The chemical problem at this site was to cover a patch of aromatic side chains while accommodating the charged residues and exposed backbone around it. The target was a bacterial polymerase nucleotidyl transferase domain-containing protein, and the binder a 120-residue nanobody. All structures and effects on binding described here were computed, not measured.

Target sequence: MVVHESIELKKREIEELCRAHSVRRLDLFGSAVSDRFDLRSSDVDVLVEFDAGPGFDYFGTYFDLKEGLERVLGRPVDLVSVTSIRNPFFKQQVLETRELLYAA

Starting nanobody: EVQLVESGGGLVQPGGSLTLSCAASGSSISNSSHAWYRQAPGKKRELVAEISVDGSTKYMDSVKGRFTISRDNAKNSVYLQMNSLRAEDTAVYYCAALKIDYDGYIRGHWGQGTLVTVSS

The predicted pose of the binder on its target:
């Protein structure tokens, strides 16, 4: 089970961002959960589920969260927001490789 | 690769008008929501106007009645018409896009920005 140490050291800051941005669940996936994570060349792949009620500001929230995560982690973040996953193969791959960072 | 390139910024007197353009490449804008943001020196970036895929719009209070966001899917471009400009509108203006794929995933893109200076 691999969450890179540089990301784990920032976990409290990530949790504060999530609370501030209506995040229901935030996960790492892809290369960010592998032993071969290369801080210099890899984006951090992040999956987010927002607690989106009526009037939810997707633009403001998406970009504020992405920029906040990039500041905290010191590297580019590939932020993927999901409302539903319709491709069952992709859904299974994400669920099998993801590592939880935050749940509301 | 999606790229957004803003243009149309410049120096204008108070009360003047400018039209900002956001040309998209690498993807059609027909399935994207778009917004204009601005950032003044020493301030946080703020949402100015947005336009959804269905054409519905939203504006920050201070620009309502003065600014109009629009899209032209045939030209793959988004616009911000700015009228009755004030010194407080001085900022770098950024075009942003949220692209929603068929499976519901949302990814965002920024342009590099265009400077608008309102001064007498």
């Amino acid at each position: 089970m691999v969450v890179h140490e540089s990301i784990e050291l920032k976990k409290r800051e990530i949790e504060e961002l999530c609370r501030a941005h209506s995040v229901r669940r935030l996960d790492l996936f892809g290369s960010a959960v592998s032993d071969r994570f290369d801080l210099r060349s890899s984006d951090v792949d992040v999956l987010v589920e927002f607690d989106a009620g009526p009037g939810f500001d997707y633009f403001g929230t998406y970009f504020d969260l992405k920029e906040g995560l990039e500041r905290v982690l010191g590297r580019p973040v590939d932020l993927v927001s999901v409302t539903s996953i319709r491709n069952p193969f992709f859904k299974q791959q994400v669920l099998e490789t993801r590592e939880l960072l935050y749940a509301a | 690769e999606v790229q957004l390139v803003e243009s149309g910024g410049g120096l204008v007197q108070p009360g003047g008008s400018l039209t900002l353009s956001c040309a998209a490449s690498g993807s059609s804008i027909s399935n994207s929501s778009h917004a204009w943001y601005r950032q003044a020196p020493g301030k946080k970036r703020e949402l100015v106007a947005e336009i959804s895929v269905d054409g519905s719009t939203k504006y920050m209070d201070s620009v309502k009645g003065r600014f109009t966001i629009s899209r032209d899917n045939a030209k793959n471009s988004v616009y911000l018409q700015m009228n009755s400009l004030r010194a407080e509108d001085t900022a770098v203006y950024y075009c942003a896009a949220l692209k929603i794929d068929y499976d519901g995933y949302i990814r965002g893109h920024w342009g590099q920005g265009t400077l608008v200076t309102v001064s007498s």

Numbering ran sequentially along each chain, following no antibody convention.

The first mutant, p.Tyr105Val/p.Ile106Trp, altered the binder's CDR3 loop. Tyr105 had rested against target Leu47, Val80, Val82 and Phe90, and Ile106 had paired backbones with target Ser81. This form was predicted to grip far less tightly than the starting design. It could not be placed reliably, so no contacts explained the loss.

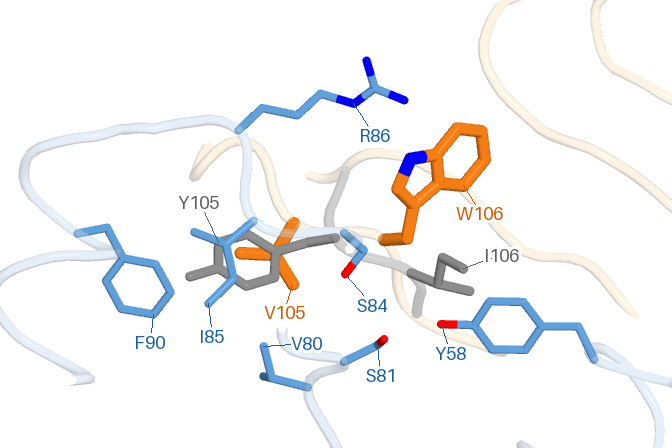
The p.Tyr105Val/p.Ile106Trp substitutions near target Val80, Ser81 and Phe90, with old side chains gray, new ones orange and target residues blue. Only one of the repeated predictions is pictured each time, with dashes for its possible hydrogen bonds; the text follows the consensus of the predictions, so the two can differ.

The substitution p.Asp103Asn neutralized a CDR3 residue that had no stable partner. Predicted binding went sharply up, and this mutant became the current lead. Asn103 hydrogen-bonded to target Asn87 and met Phe90, while binder Tyr102 gained a backbone bond to target Arg86. Removing the charge probably let the loop settle differently.

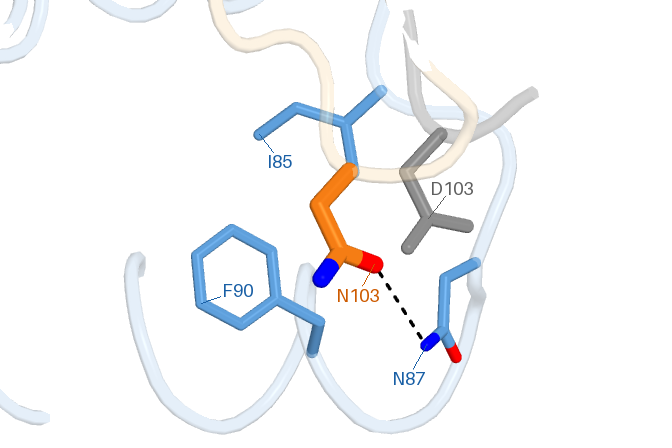
p.Asp103Asn near target Ile85, Asn87 and Phe90, with the old binder overlaid on the new pose.

In p.Asn103Asp/p.Tyr105Leu, that amide reverted, and the tyrosine now lying on target Asp78, Val80 and Phe90 was replaced. The variant seemed, by prediction, to bind far less strongly than the current lead. Leu105 kept target Val80 and Phe90. Asp103 left Phe90 but still bonded to target Asn87, suggesting that this hydrogen bond alone did not explain asparagine's advantage.

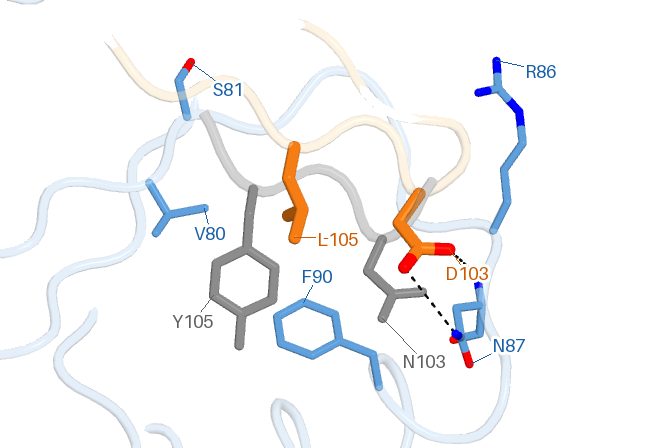
p.Asn103Asp/p.Tyr105Leu near target Val80, Asn87 and Phe90, with the old binder overlaid on the new pose.

Next, p.Ile106Lys changed a residue that touched target Tyr62, Leu79 and Ser81. The computed result was a regression from the current lead. The backbone hydrogen bonds survived, but packing against target Leu79 did not; a charged side chain probably suited this nonpolar spot poorly.

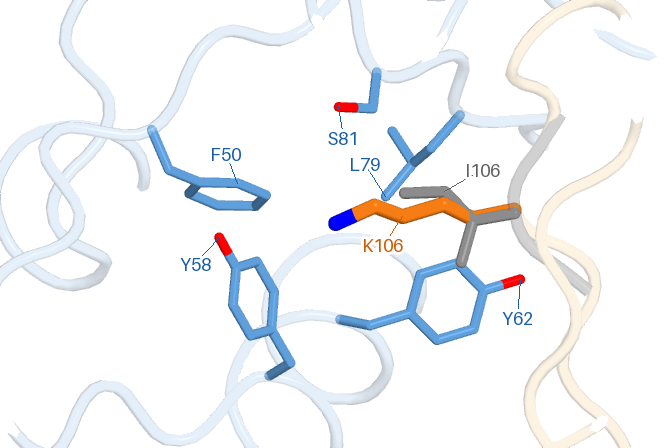
p.Ile106Lys near target Tyr62, Leu79 and Ser81.

The mutant p.Ser33Gly/p.Tyr105Ser trimmed a CDR1 residue touching target Phe59 and removed the ring covering target Asp78, Val80 and Phe90. Following these substitutions, modelled binding was weaker. Both new residues only grazed the target, so lost packing at either position may have mattered.

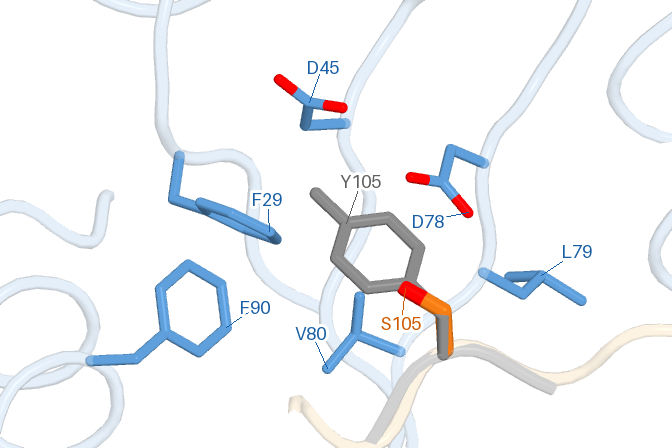
p.Tyr105Ser near target Asp78, Val80 and Phe90.

In p.Leu98Ile/p.Gly104Ala, both positions lay in CDR3. Leu98 had contacted target Tyr58, Phe59, Tyr62 and Phe63, and Gly104 had shared a backbone bond with target Ser81. Frankly, the prediction looked like a long step backward. Ile98 lost target Tyr58, and Ala104 traded its bond for contact with target Ile85. Branching nearer the backbone, or losing glycine's flexibility, could have been responsible.

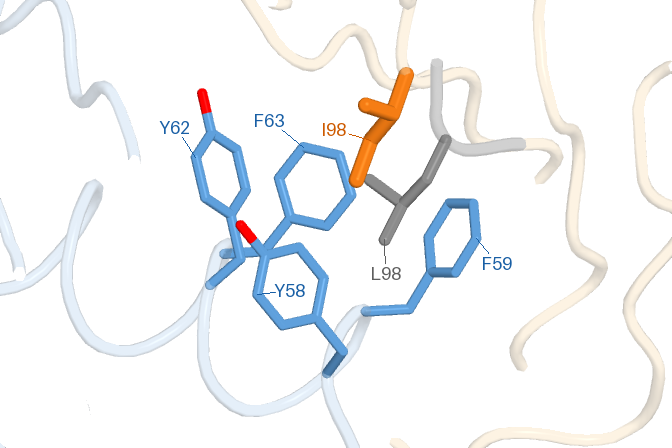
p.Leu98Ile near target Tyr58, Phe59, Tyr62 and Phe63.

The substitution p.Ser33Met lengthened the CDR1 side chain beside target Phe59. This form was expected to grip about as tightly as the current lead and was not kept. Methionine met the same ring and found no new partner.

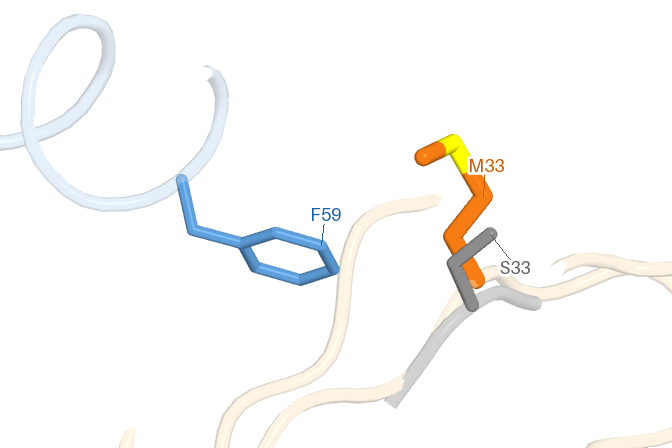
p.Ser33Met beside target Phe59.

Also in CDR1, p.Ser28Thr changed a residue without lasting target contact. Computed binding stayed flat, and the current lead stood. Threonine likewise remained clear of the interface.

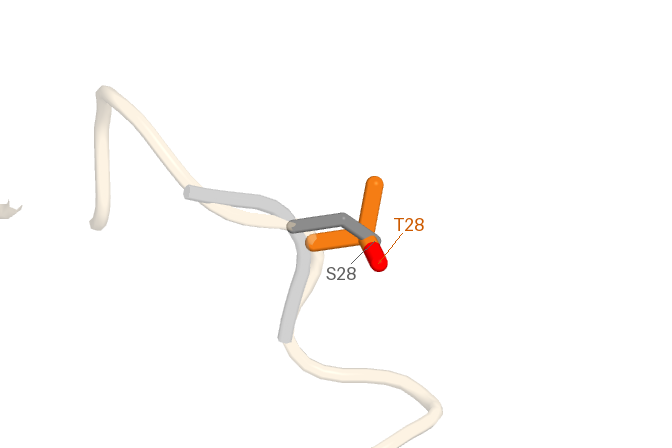
p.Ser28Thr, with no target residue near enough to draw.

The mutant p.Glu50Tyr/p.Tyr102Ser replaced a CDR2 glutamate touching target Phe59 and a CDR3 tyrosine that both packed and paired backbones with target Arg86 and Asn87. It appeared in the model to bind less strongly than the current lead. Tyr50 still met target Phe59, while Ser102 kept the backbone bonds without the packing. The ring at 102 may therefore have contributed, though its effect was not isolated.

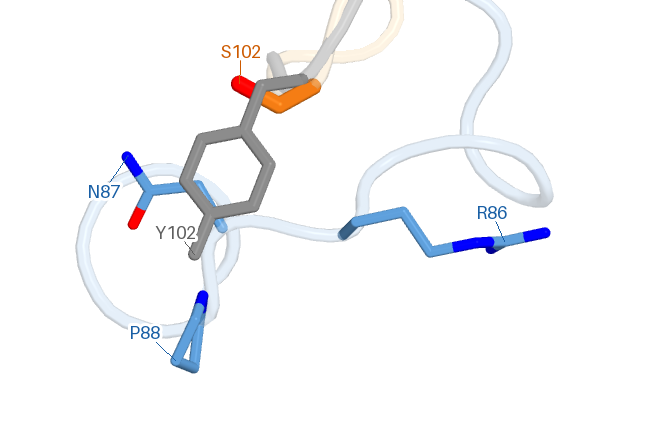
p.Tyr102Ser near target Arg86, Asn87 and Pro88.

With p.Leu98Arg/p.His109Pro, the leucine in the target's aromatic patch changed along with a CDR3 histidine that brushed target Phe63. The prediction was a large regression from the current lead. The binder shifted, Arg98 retained only target Tyr58 and Phe59, and Pro109 had no consistent partner. Binder Ser33, Ala35 and Glu50 all left target Phe59. Burying a charge or constraining the backbone with proline could each have done the damage.

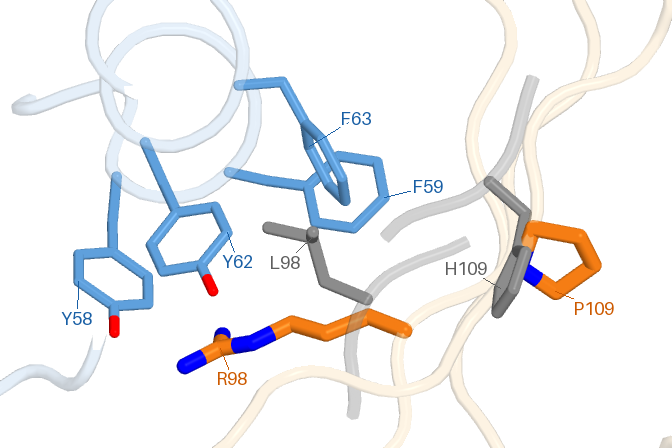
p.Leu98Arg/p.His109Pro near target Tyr58, Phe59, Tyr62 and Phe63.

The pair p.Tyr102Val/p.Gly104Leu altered residues that made backbone bonds, the first to target Arg86 and Asn87 and the second to Ser81. After this change, the binder was predicted to bind far more weakly. Val102 disengaged, Leu104 leaned on target Ile85, and binder Asn103 lost its hydrogen bond. The loop apparently no longer followed the target's backbone.

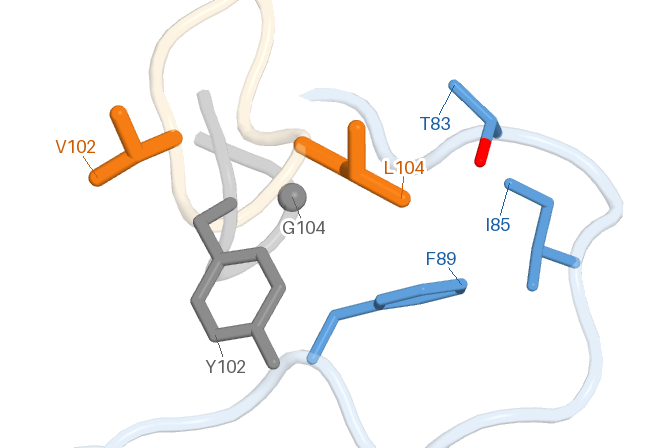
p.Tyr102Val/p.Gly104Leu near target Thr83, Ile85 and Phe89, with the old binder overlaid on the new pose.

In p.Tyr102Phe/p.Tyr105Leu, one tyrosine had lain along target Arg86 and Asn87, the other on Asp78, Val80 and Phe90. In plain terms, the modelled mutant looked like a step backward. Phe102 lost steady contact despite keeping a ring, and Leu105 exchanged target Asp78 for Ile85. Aromatic character alone seemed insufficient at 102, unless the leucine had displaced the loop.

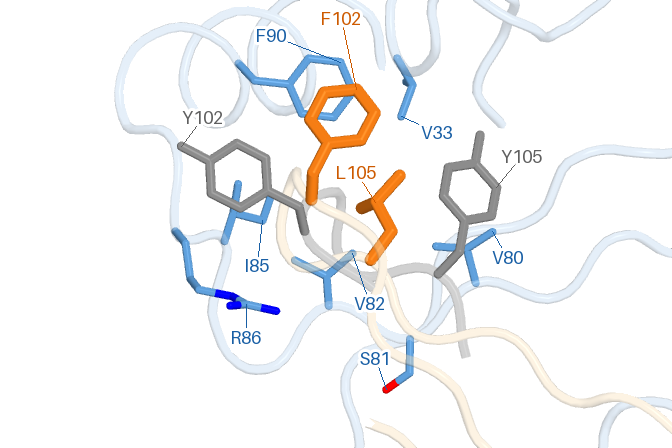
p.Tyr102Phe/p.Tyr105Leu near target Val80, Ile85, Arg86 and Phe90.

The mutant p.Asn103Pro/p.Gly104Leu replaced the asparagine contacting target Asn87 and Phe90 and the glycine bonded to target Ser81. Its predicted grip was far looser than the current lead's. The binder moved, and both new residues merely skimmed the surface, plausibly because the stiffer loop could not make the same turn.

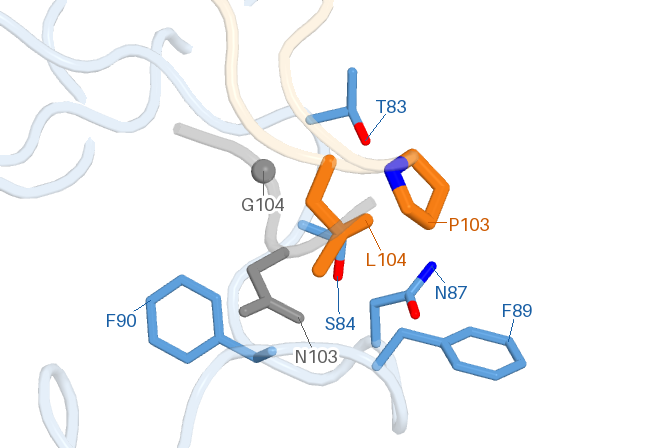
p.Asn103Pro/p.Gly104Leu near target Ser84, Asn87 and Phe89, with the old binder overlaid on the new pose.

In p.Gly104Gln/p.Ile106Met, the same glycine changed with the isoleucine lying against target Tyr62, Leu79 and Ser81. Computed binding was far down against the current lead. No dependable arrangement emerged, although the loss echoed the earlier mutants lacking binder Gly104.

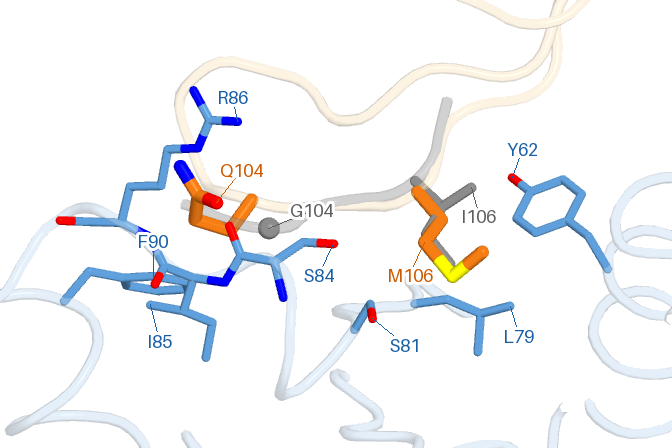
p.Gly104Gln/p.Ile106Met near target Tyr62, Leu79 and Ser81.

The mutant p.His34Ala/p.Ile106Leu changed that isoleucine and a CDR1 histidine that scarcely reached target Phe59. It seemed, in the prediction, to bind about as strongly as the current lead and was not adopted. Ala34 stayed marginal, while Leu106 kept the backbone bonds and the packing on target Tyr62, which apparently sufficed for an uncharged residue.

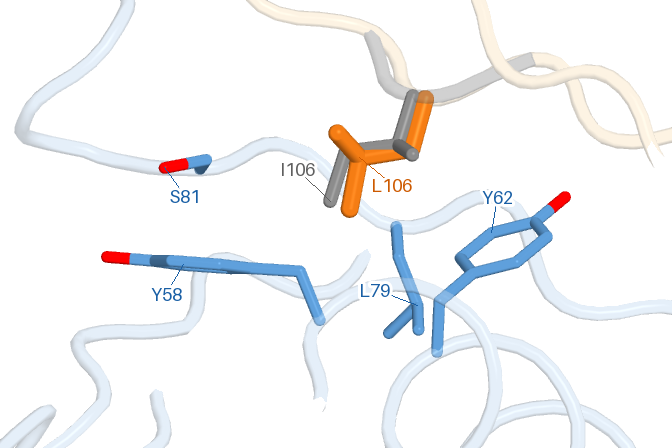
p.Ile106Leu near target Tyr58, Tyr62, Leu79 and Ser81.

The pair p.Leu98Trp/p.Gly108Tyr enlarged two CDR3 residues. Leu98 had spanned the target's aromatic patch, while Gly108 had only brushed target Tyr62 and Phe63. The computed result was a large improvement, and this mutant became the current lead. Trp98 rested on target Phe59 alone, and Tyr108 covered target Phe59, Tyr62, Phe63 and Lys66. Binder Ser33, Ala35 and Glu50 left Phe59, but binder Arg45, Leu47 and Lys58 reached target Gly60, Asp57 and Phe56, respectively. The new rings probably filled the patch more completely, though neither could be credited separately.

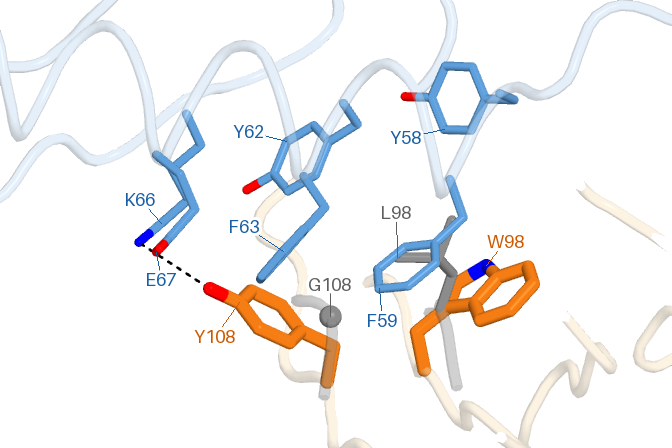
p.Leu98Trp/p.Gly108Tyr near target Phe59, Tyr62, Phe63 and Lys66.

The substitution p.Tyr105His put a smaller ring where tyrosine had covered target Asp78, Val80 and Phe90. Following it, predicted binding was about as strong as before, and tyrosine was retained. His105 kept both nonpolar contacts and hydrogen-bonded to target Asp78, perhaps an even trade.

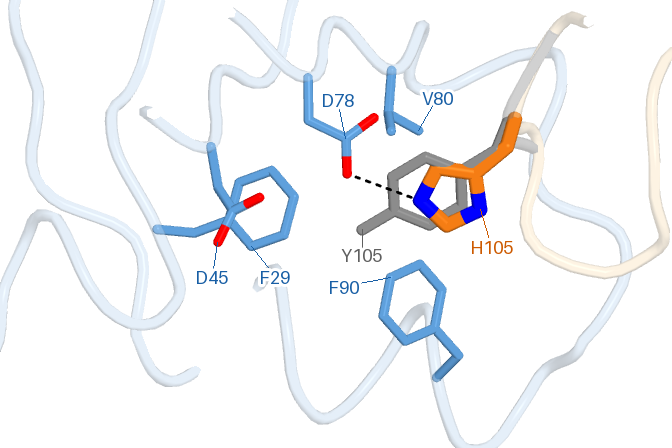
p.Tyr105His near target Asp78, Val80 and Phe90.

The best design overall was p.Leu98Trp/p.Asp103Asn/p.Gly108Tyr, which had a confidently modelled interface and was predicted to bind far better than the starting nanobody.

Final sequence: EVQLVESGGGLVQPGGSLTLSCAASGSSISNSSHAWYRQAPGKKRELVAEISVDGSTKYMDSVKGRFTISRDNAKNSVYLQMNSLRAEDTAVYYCAAWKIDYNGYIRYHWGQGTLVTVSS

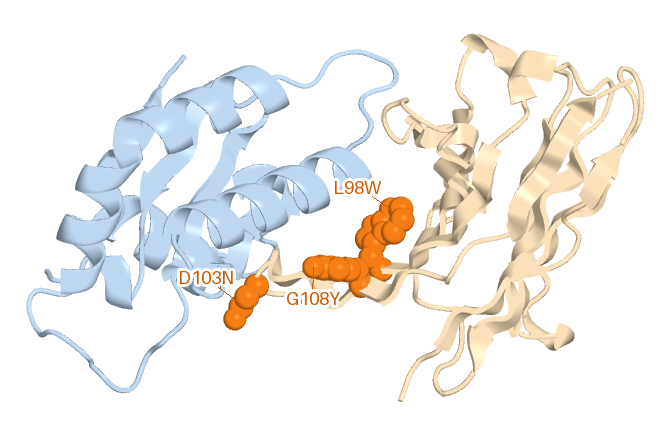
The final complex, with the target pale blue, the binder pale orange and side chains differing from the start as orange spheres.

The predictions favored large aromatic side chains over target Phe59, Tyr62 and Phe63, supplied jointly by binder Trp98 and Tyr108 with framework Trp110. Polar partners lined the rim, where binder Tyr37 hydrogen-bonded to target Asp57 and binder Arg45 formed a salt bridge with target Asp64. Along the binder's CDR3, the favored residues were tyrosine at 102 beside target Arg86, neutral asparagine at 103 against target Asn87 and Phe90, glycine at 104, tyrosine or histidine at 105 over target Val80, and isoleucine or leucine at 106 against target Tyr62.

They disfavored aspartate at binder position 103 and lysine at 106. Arginine at 98, replacements for Tyr102 or Gly104, and nonaromatic residues at 105 also looked best avoided, although that evidence came entirely from paired substitutions.